# Side-chain swaps in a minibinder against a HEAT repeat protein

The target, a HEAT repeat domain-containing protein from Bacteroidota: MGILKKIFGKKAVVVEKTTPKASEYLIDIDPNSDSLSKAFKDFYQNHFINAYGLSRNEVDTYFFDSMSENDKEIAKRLIRQNLRLRQSHLFKAAGILKDKEALPILYDQLNTNTDLSWLLVIGQAIWRINGDDIYSKLLRQLKEHSSDTMREAHFDQIVDLKNKESIEMLFSYLSDKSRLVQSMAISKLNFLSAGKHEQKQRYDKEYFMSKKTDEKFKNDLLVNLRKII

The starting minibinder, 81 residues in four helices: MLSEEELELMIVRVANKLASSIGGEYEKAEKEAEKLARKMIKNGYSEEKLEKFAKELKNYGGYRSAAQVLVFLYKEEKEKQ

Predicted structure:
């Protein structure tokens, strides 16, 4: 596709009017140093230069998987230095990298925020580092949120728990009053039923509702969730 | 009348807002997506074109959920017509 390749193919700047520009980040390293790996440079480009962090709602971990331990330590420090800008992609990256040194900052941010969406992002980061169950408590609060937009905005975080509660919550959302929330749940259940990367929309709401009390079916979905995602 | 290219640039812009926004900013981005859905219909941008563009957009990291939301909102707006 022509316009998508134009935007993304040459380190294209994502269209304007979003979060901090590269110049607003505290950068105390030479990001072009030959001592830094390609994986680090790709991480730097995507999180600090190109796309205001491609790790928005769907965090890509492949950069971190390819980094040396030294490059990871540099990345962790760079992320920690910028957590004060309160960017979701940096909170998520700190969690993925399991940066224990970020914990004091993350807990401070958790204690100074009242917005459930921010609490969930910060709570997920903490949970990834040390398993603190505040994250699961916040996800349960989300189910009672009056805004359907808020409930669907964090749907991937529910799936990311990769446990039986993830499956139970997906099924509970089939009865949500919002058609958008229902649609997201149906999509995820179809993905898990396929047991593969390809997502197919074979089954409707009524099919999954008929399986709501089928514990064997739900356990099979959990196995697939842990295998594919 | 907006061209296909102009609409698709708007789709990427709104998708980026959905993908990067938290809390109240996400709610604003979703309202923008509803408005964009109406604009797409008004300018003759078809459901088939949107589904094809959204499928391609999913190949770029961070846009899968945003693409799903945009397609859903378009279909909801189409049904109101």
């Amino acid at each position: 596709m022509g316009i998508l390749k134009k935007i993304f193919g040459k380190k294209a700047v994502v269209v304007e009017k979003t979060t901090p520009k590269a110049s607003e980040y505290l950068i105390d390293i030479d990001p072009n140093s030959d001592s830094l790996s390609k994986a680090f440079k790709d991480f730097y480009q995507n999180h600090f230069i190109n796309a205001y962090g491609l790790s928005r709602n769907e965090v890509d971990t492949y950069f971190f998987d390819s980094m040396s331990e030294n490059d990871k330590e540099i990345a962790k420090r760079l992320i920690r230095q910028n957590l004060r800008l309160r960017q979701s992609h940096l909170f998520k990256a700190a969690g993925i990298l399991k940066d224990k040194e970020a914990l004091p900052i993350l807990y401070d941010q958790l204690n100074t925020n009242t917005d459930l969406s921010w609490l969930l992002v910060i709570g997920q980061a903490i949970w990834r580092i040390n398993g603190d169950d505040i994250y699961s408590k916040l996800l349960r609060q989300l189910k009672e949120h009056s805004s359907d937009t808020m409930r669907e905005a964090h749907f991937d975080q529910i799936v990311d728990l990769k446990n039986k509660e993830s499956i139970e919550m997906l099924f509970s959302y089939l009865s949500d009053k919002s058609r958008l929330v229902q649609s997201m749940a149906i999509s995820k259940l179809n993905f898990l039923s396929a047991g593969k990367h390809e997502q197919k929309q074979r089954y409707d709401k009524e099919y999954f509702m008929s399986k709501k009390t089928d514990e064997k079916f739900k356990n099979d979905l959990l196995v697939n969730l842990r295998k594919i995602i | 009348m907006l061209s296909e290219e102009e609409l698709e640039l708007m789709i990427v812009r709104v998708a980026n807002k959905l993908a990067s926004s938290i809390g109240g900013e996400y709610e604003k981005a979703e309202k923008e997506a509803e408005k964009l859905a109406r604009k797409m219909i008004k300018n003759g941008y078809s459901e088939e074109k949107l589904e094809k563009f959204a499928k391609e957009l999913k190949n770029y990291g961070g846009y899968r959920s945003a693409a799903q939301v945009l397609v859903f909102l378009y279909k909801e707006e189409k049904e109101k017509q």

The target's first helix offers a hydrophobic patch of Ile3, Leu4, Ile7 and Phe8, covered by binder Leu9, Val12, Phe53, Leu57, Tyr60 and Tyr63. A binder loop reaches target Trp118, binder helix 2 lies against target Thr149 and Glu152, and binder helix 4 meets the target helix bearing Arg179.

All structures and binding effects here are computed predictions, and none is a measurement. Each candidate carries swaps in the binder and is compared with the incumbent, the best design so far.

## p.Asn59Arg

Relative to the starting design, is p.Asn59Arg predicted to bind more tightly or more loosely? Neither; predicted affinity is about the same.

Binder position 59, in helix 3, makes no lasting target contact as asparagine or arginine, so the added charge seems to find no partner. The starting design remains the incumbent.

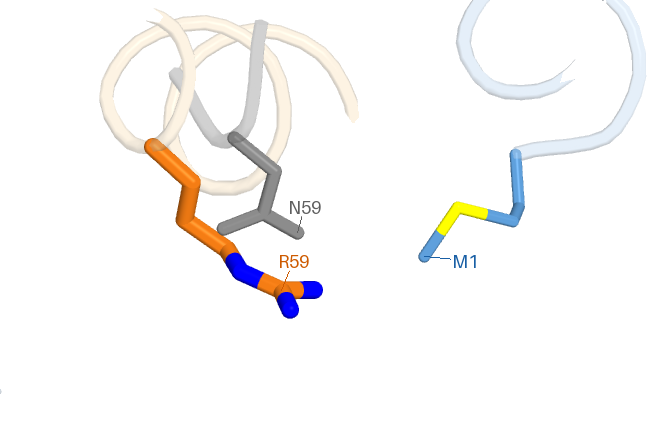
The p.Asn59Arg swap with target Met1, showing the old side chain in gray, the new one in orange and the target in blue. In every panel, a dashed line is a polar contact in that particular model; the text follows the consensus of the predictions, so the two can differ.

## p.Arg13Trp

Could p.Arg13Trp boost predicted affinity? No, it is expected to reduce binding sharply.

Binder Arg13, in helix 1, rests against target Val15. With tryptophan, the binder cannot be placed reliably. A rigid double ring may not fit where a flexible chain does, and the swap is dropped.

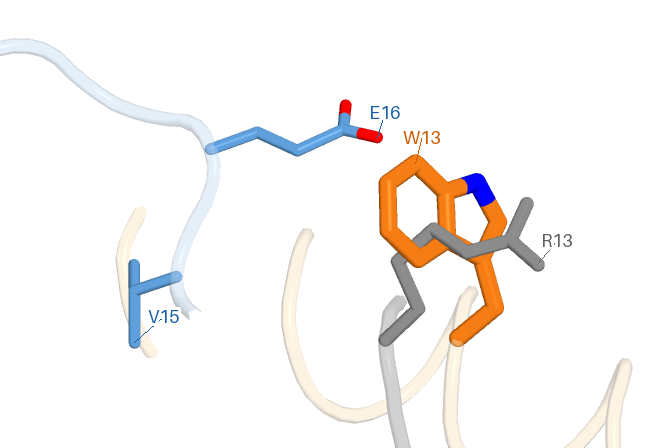
The p.Arg13Trp swap with target Val15 and Glu16.

## p.Leu9Met/p.Ile22Gly/p.Arg64Gln

Should we expect p.Leu9Met/p.Ile22Gly/p.Arg64Gln to leave binding intact, or change it? The prediction is a large change for the worse.

In the incumbent, binder Leu9 touches target Ile7, binder Ile22 nestles against target Ser88, Ser117 and Trp118, and binder Arg64 forms a salt bridge with target Glu58. The candidate has no dependable bound structure. Stripping the side chain from loop position 22 is a plausible cost, but no swap is isolated, and none is kept.

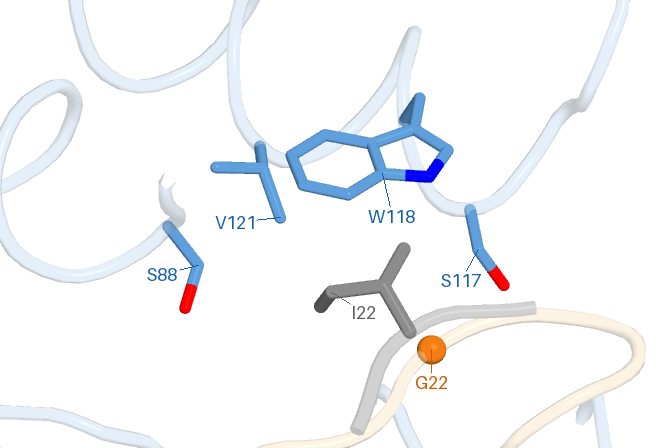
The p.Ile22Gly swap, overlaid on the incumbent's pose, with target Ser88, Ser117, Trp118 and Val121.

## p.Gln68Asp

Is p.Gln68Asp modelled as a tighter or a looser binder than the incumbent? Much tighter, by prediction.

Binder Gln68, in helix 4, only grazes target Met184 and Ser187. Aspartate settles against that methionine and hydrogen-bonds to the serine, while binder Arg64 gains contact with target Phe191. The shorter side chain probably puts a good hydrogen-bond acceptor at a suitable distance. This candidate becomes the incumbent.

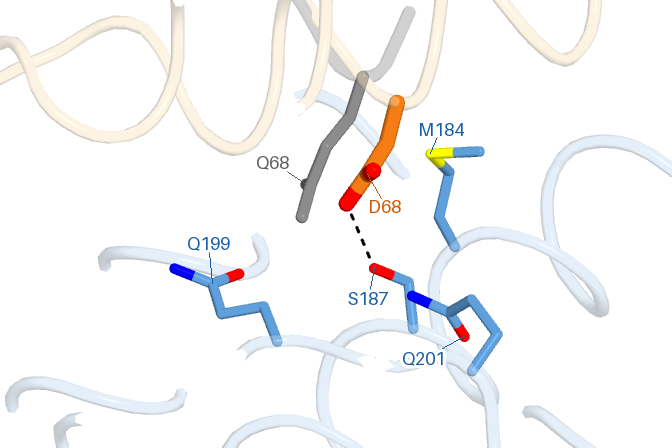
The p.Gln68Asp swap with target Met184, Ser187, Gln199 and Gln201.

## p.Ser20Gln/p.Phe72Gln

Could p.Ser20Gln/p.Phe72Gln strengthen modelled binding? No, predicted binding is far weaker.

Binder Ser20, in helix 1, touches target Arg56, and binder Phe72, in helix 4, spreads across target Arg179, Leu180, Ser183 and Met184. The two glutamines leave the complex uncertain. Losing the broad aromatic face may be responsible, as may crowding at position 20. The incumbent stands.

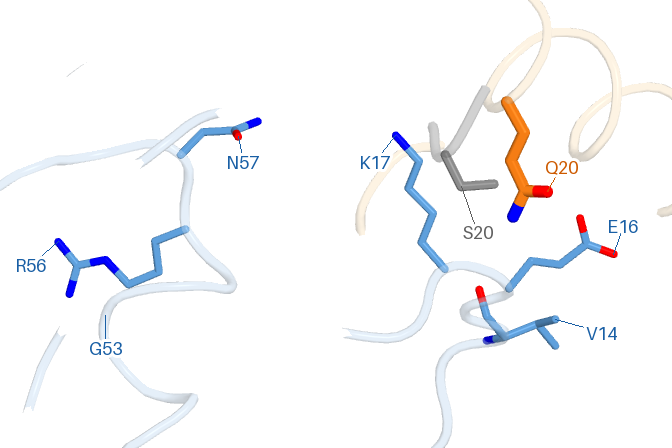
The p.Ser20Gln swap with target residues including Glu16, Arg56 and Asn57.

## p.Ile22Met/p.Lys58Leu/p.Tyr63Ile

Is p.Ile22Met/p.Lys58Leu/p.Tyr63Ile expected to preserve binding or alter it? It alters predicted binding, much for the worse.

Binder Ile22 lies against target Ser117 and Trp118, and binder Tyr63 against target Phe8, while binder Lys58 merely brushes target Gln199 and Gln201. No trustworthy arrangement emerges for the candidate. All three replacements are hydrophobic, which suggests that shape matters as well as greasiness. None is retained.

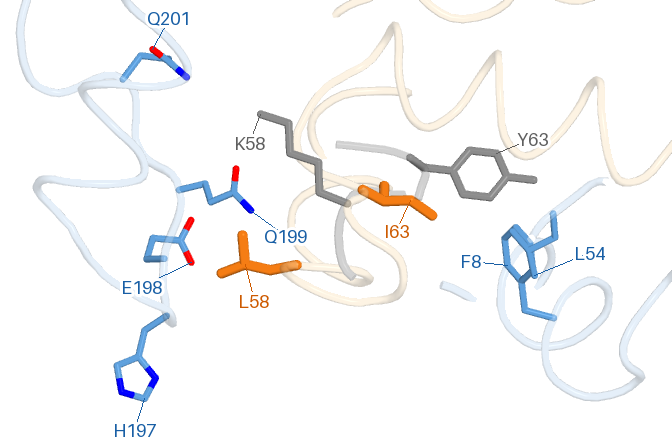
The p.Tyr63Ile/p.Lys58Leu swaps, overlaid on the incumbent's pose, with target residues including Phe8, Gln199 and Gln201.

## p.Tyr63Met/p.Arg64Leu

Does p.Tyr63Met/p.Arg64Leu make a tighter or a looser predicted binder? A far looser one, as modelled.

At the start of helix 4, binder Tyr63 meets target Phe8 and binder Arg64 meets target Phe191. The candidate's placement is too uncertain to assign new contacts. Tyrosine and arginine both have flat groups that can suit aromatic partners, and losing either could hurt. Both stay in the incumbent.

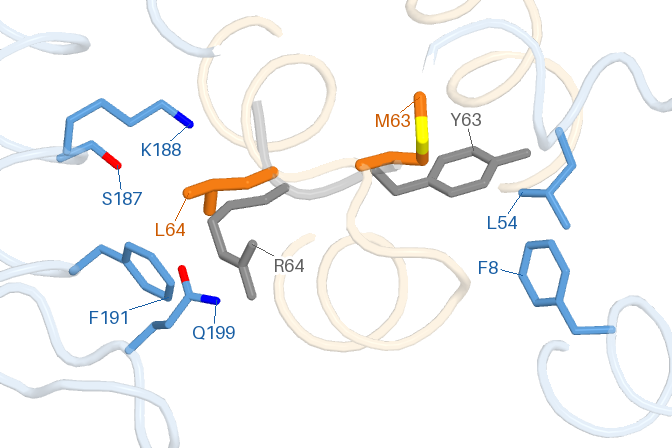
The p.Tyr63Met/p.Arg64Leu swaps, overlaid on the incumbent's pose, with target residues including Phe8 and Phe191.

## p.Glu5Thr/p.Arg64Gln

Could p.Glu5Thr/p.Arg64Gln raise computed affinity? Yes, it is predicted to improve binding.

Binder position 5, in helix 1, skims target Ile3 before and after. At position 64, glutamine trades the contact with target Phe191 for hydrogen bonds to target Lys188 and His197. Binder Glu51 also gains a salt bridge to target Lys200, and binder Lys55 reaches target His197. This polar network may explain the gain, although neither swap is tested alone. Both enter the incumbent.

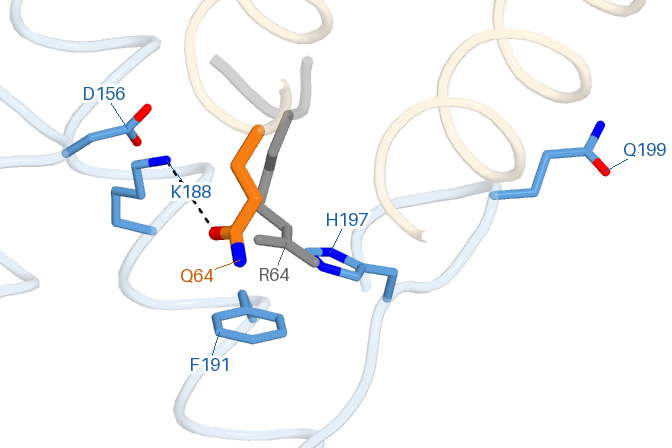
The p.Arg64Gln swap with target residues including Lys188, Phe191 and His197.

## p.Lys55Glu/p.Gln64Arg

Should we expect binding to hold or shift with p.Lys55Glu/p.Gln64Arg? It is predicted to fall steeply.

Binder Lys55, in helix 3, lies along target His197, Glu198 and Gln199, whereas glutamate holds no stable contact here. Binder Arg64 returns to target Phe191, giving up glutamine's hydrogen bonds. Loosening both holds on this region may account for the drop. The incumbent is unchanged.

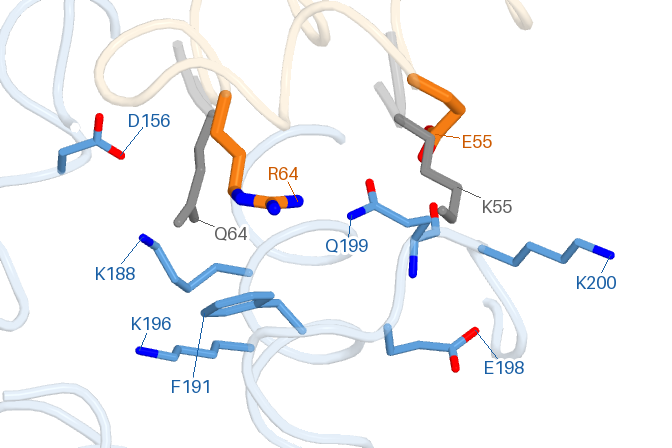
The p.Gln64Arg/p.Lys55Glu swaps with target residues including Lys188, Phe191, Glu198 and Gln199.

## p.Gly61Lys/p.Asp68Gln/p.Glu79Asp

Against the incumbent, is p.Gly61Lys/p.Asp68Gln/p.Glu79Asp computed to be tighter or looser? Much looser, by prediction.

Binder Lys61 reaches target Glu58 and Asp60 from a loop where glycine makes little contact, and binder Asp79 loses a faint touch on target Arg179. Binder Gln68 keeps target Met184 and hydrogen-bonds to target Ser183, but helix 3 loses contacts with target His197, Glu198 and Lys200. The result fits the earlier preference for Asp68, though the other swaps may contribute. The candidate is set aside.

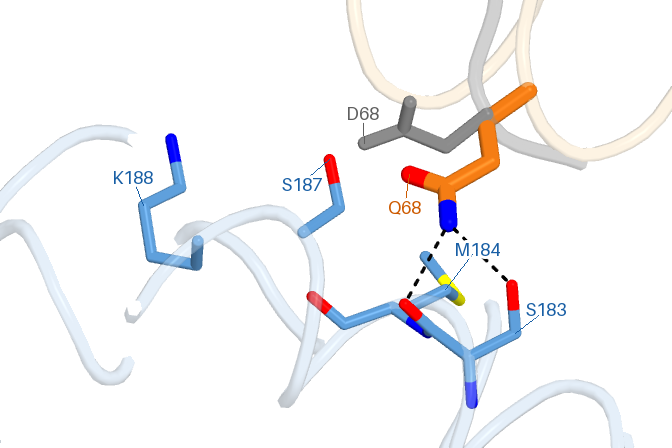
The p.Asp68Gln swap with target Ser183, Met184, Ser187 and Lys188.

## p.Lys55Glu

Could p.Lys55Glu alone boost predicted affinity? No, it is expected to reduce binding.

Binder Glu55 still touches target His197 and Gln199 but loses target Glu198, perhaps through charge repulsion. The salt bridge from binder Glu51 to target Lys200 also disappears. The decline is smaller than with p.Lys55Glu/p.Gln64Arg, suggesting that Arg64 adds its own cost there. The incumbent keeps Lys55.

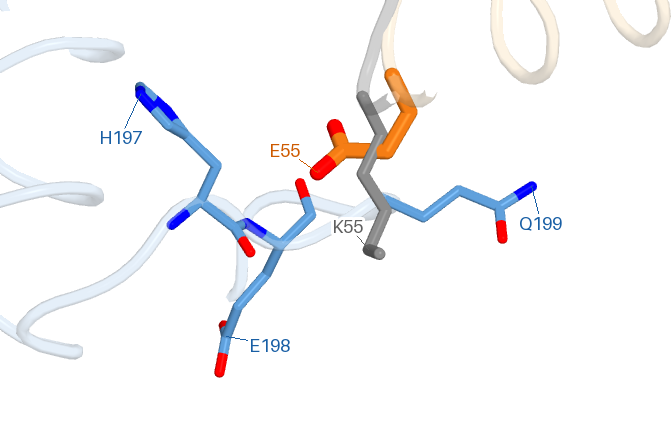
The p.Lys55Glu swap with target His197, Glu198 and Gln199.

## p.Lys55Ile/p.Leu57Tyr/p.Gly62Glu

Should p.Lys55Ile/p.Leu57Tyr/p.Gly62Glu leave modelled binding intact, or change it? It is predicted to leave it about intact.

Binder Ile55 keeps target Glu198 and Gln199, but binder Tyr57 loses leucine's hold on target Leu4 and Phe8. Binder Glu62, like the loop glycine it replaces, hardly engages the target. A new backbone hydrogen bond between binder Gln64 and target Asp156 may offset some losses, though the contacts do not fully explain the tie. The incumbent stays.

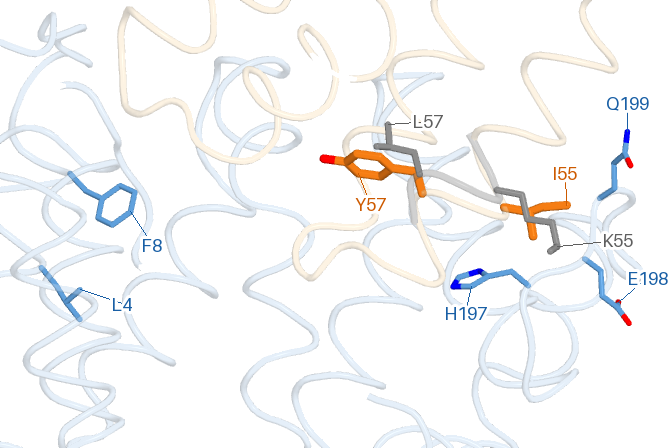
The p.Lys55Ile/p.Leu57Tyr swaps with target Leu4, Phe8, His197, Glu198 and Gln199.

## p.Glu30Met/p.Lys55Glu/p.Gln64Arg

Is p.Glu30Met/p.Lys55Glu/p.Gln64Arg predicted to bind more tightly or more loosely than the incumbent? More tightly, as computed.

Binder Glu30, in helix 2, hydrogen-bonds to target Thr149 but sits near the like charge of target Glu152. Methionine still leans on that threonine and carries no charge. Binder Glu55 retains only target Gln199, and binder Arg64 exchanges glutamine's hydrogen bonds for target Phe191. Binder Glu27, Asn59 and Phe72 gain contacts with target Met150, Gln199 and Met184, respectively.

The other two swaps fare far worse without Met30 on the same incumbent, so the credit goes to p.Glu30Met, plausibly for relieving repulsion. All three pass into the new incumbent.

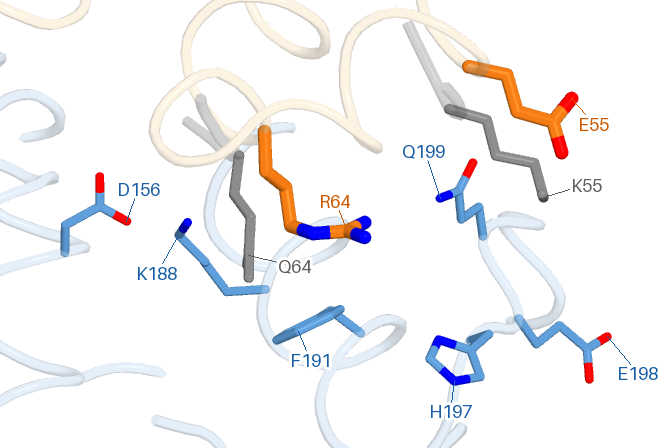
The p.Gln64Arg/p.Lys55Glu swaps with target residues including Phe191, His197 and Gln199.

## p.Lys17Arg/p.Glu79Thr

Could p.Lys17Arg/p.Glu79Thr improve computed affinity? No, binding is expected to stay roughly level.

In helix 1, binder Arg17 adds a salt bridge to lysine's existing contact with target Glu16. Binder Thr79 gives up a glancing contact with target Arg179. Salt bridges often yield little when water competes for the charges, which may apply here. Neither swap is carried forward.

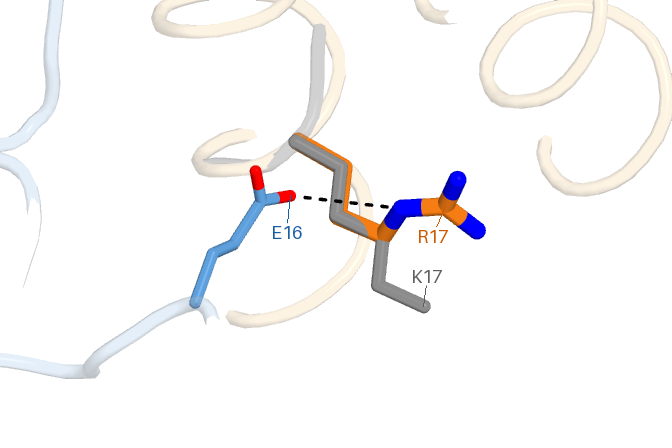
The p.Lys17Arg swap with target Glu16.

## p.Glu8Asn/p.Ser20Val

Should we expect p.Glu8Asn/p.Ser20Val to maintain binding or change it? Predicted binding is essentially maintained.

Both swaps lie in helix 1. Binder Asn8 makes fuller contact with target Ile3, and binder Val20 touches target Ser55 just as serine does. Elsewhere, a hydrogen bond to target Glu58 appears and one to target Gln199 vanishes, possibly an even trade. The incumbent remains.

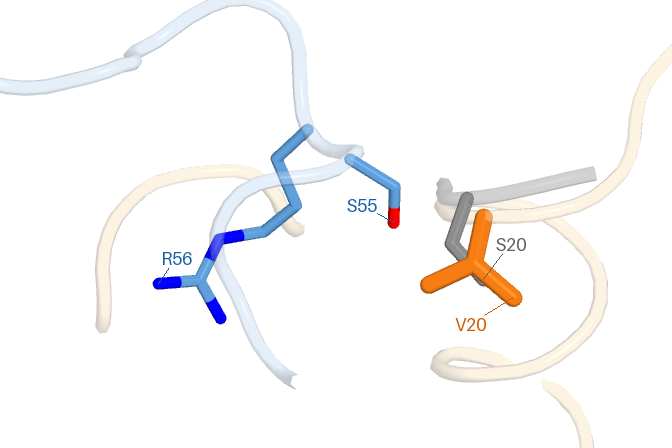
The p.Ser20Val swap with target Ser55 and Arg56.

## p.Val12Tyr/p.Gly23Lys/p.Arg64Trp

Is p.Val12Tyr/p.Gly23Lys/p.Arg64Trp modelled as tighter or looser than the incumbent? It is predicted to be far looser.

Binder Tyr12 extends beyond target Ile7 to target Leu4 and Phe8, binder Lys23 presses on target Asp115, and binder Trp64 touches target His197 as well as Phe191. Yet binder Ile22, Glu27 and Leu57 lose target Ser117, Met150 and Phe8, respectively. The added bulk may displace neighbors that already fit, and the swaps are discarded.

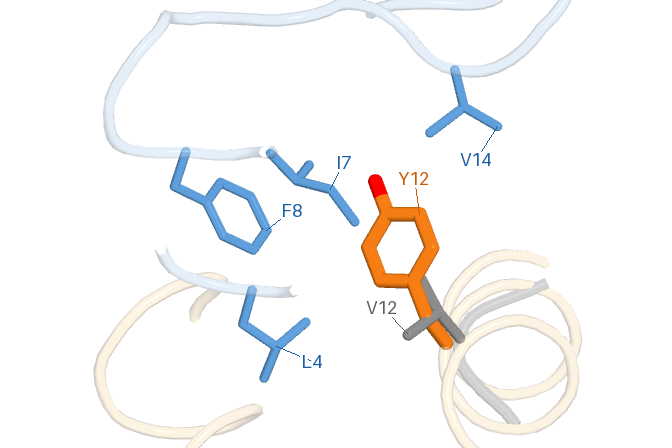
The p.Val12Tyr swap with target Leu4, Ile7, Phe8 and Val14.

## p.Glu5Thr/p.Glu30Met/p.Lys55Glu/p.Gln68Asp

The best design overall carries these four net swaps and is predicted to bind far better than the start, with a confidently modelled interface.

Its sequence: MLSETELELMIVRVANKLASSIGGEYEKAMKEAEKLARKMIKNGYSEEKLEKFAEELKNYGGYRSAADVLVFLYKEEKEKQ

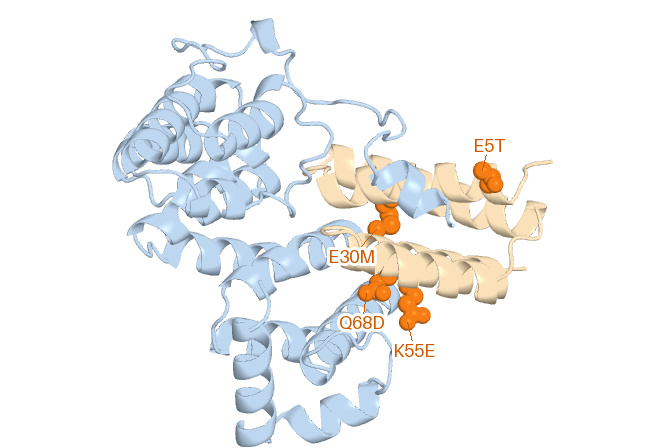
The whole final complex, with the target pale blue, the binder pale orange and side chains that differ from the start as orange spheres.

## What this target wants from a binder

The predictions most clearly favor a short hydrogen-bond acceptor, aspartate, at binder position 68 beside target Met184 and Ser187, and uncharged methionine at binder position 30 near target Glu152.

They also favor keeping the nonpolar contacts: binder Leu9, Val12, Phe53, Tyr60 and Tyr63 on the target's first helix, binder Ile22 on target Trp118, and binder Phe72 across target Leu180 and Met184. Binder Tyr26, Ser65 and Glu76 add polar links to target Glu152, Asp156 and Arg179, respectively. Support for these positions comes only from modelled contacts or combined swaps.

Binder Glu55 and Arg64 travel with Met30, but without it the comparisons favor lysine and glutamine there. The predictions discourage tryptophan at binder position 13, enlarging several interface residues at once, and placing acidic side chains beside target Glu152 or Glu198.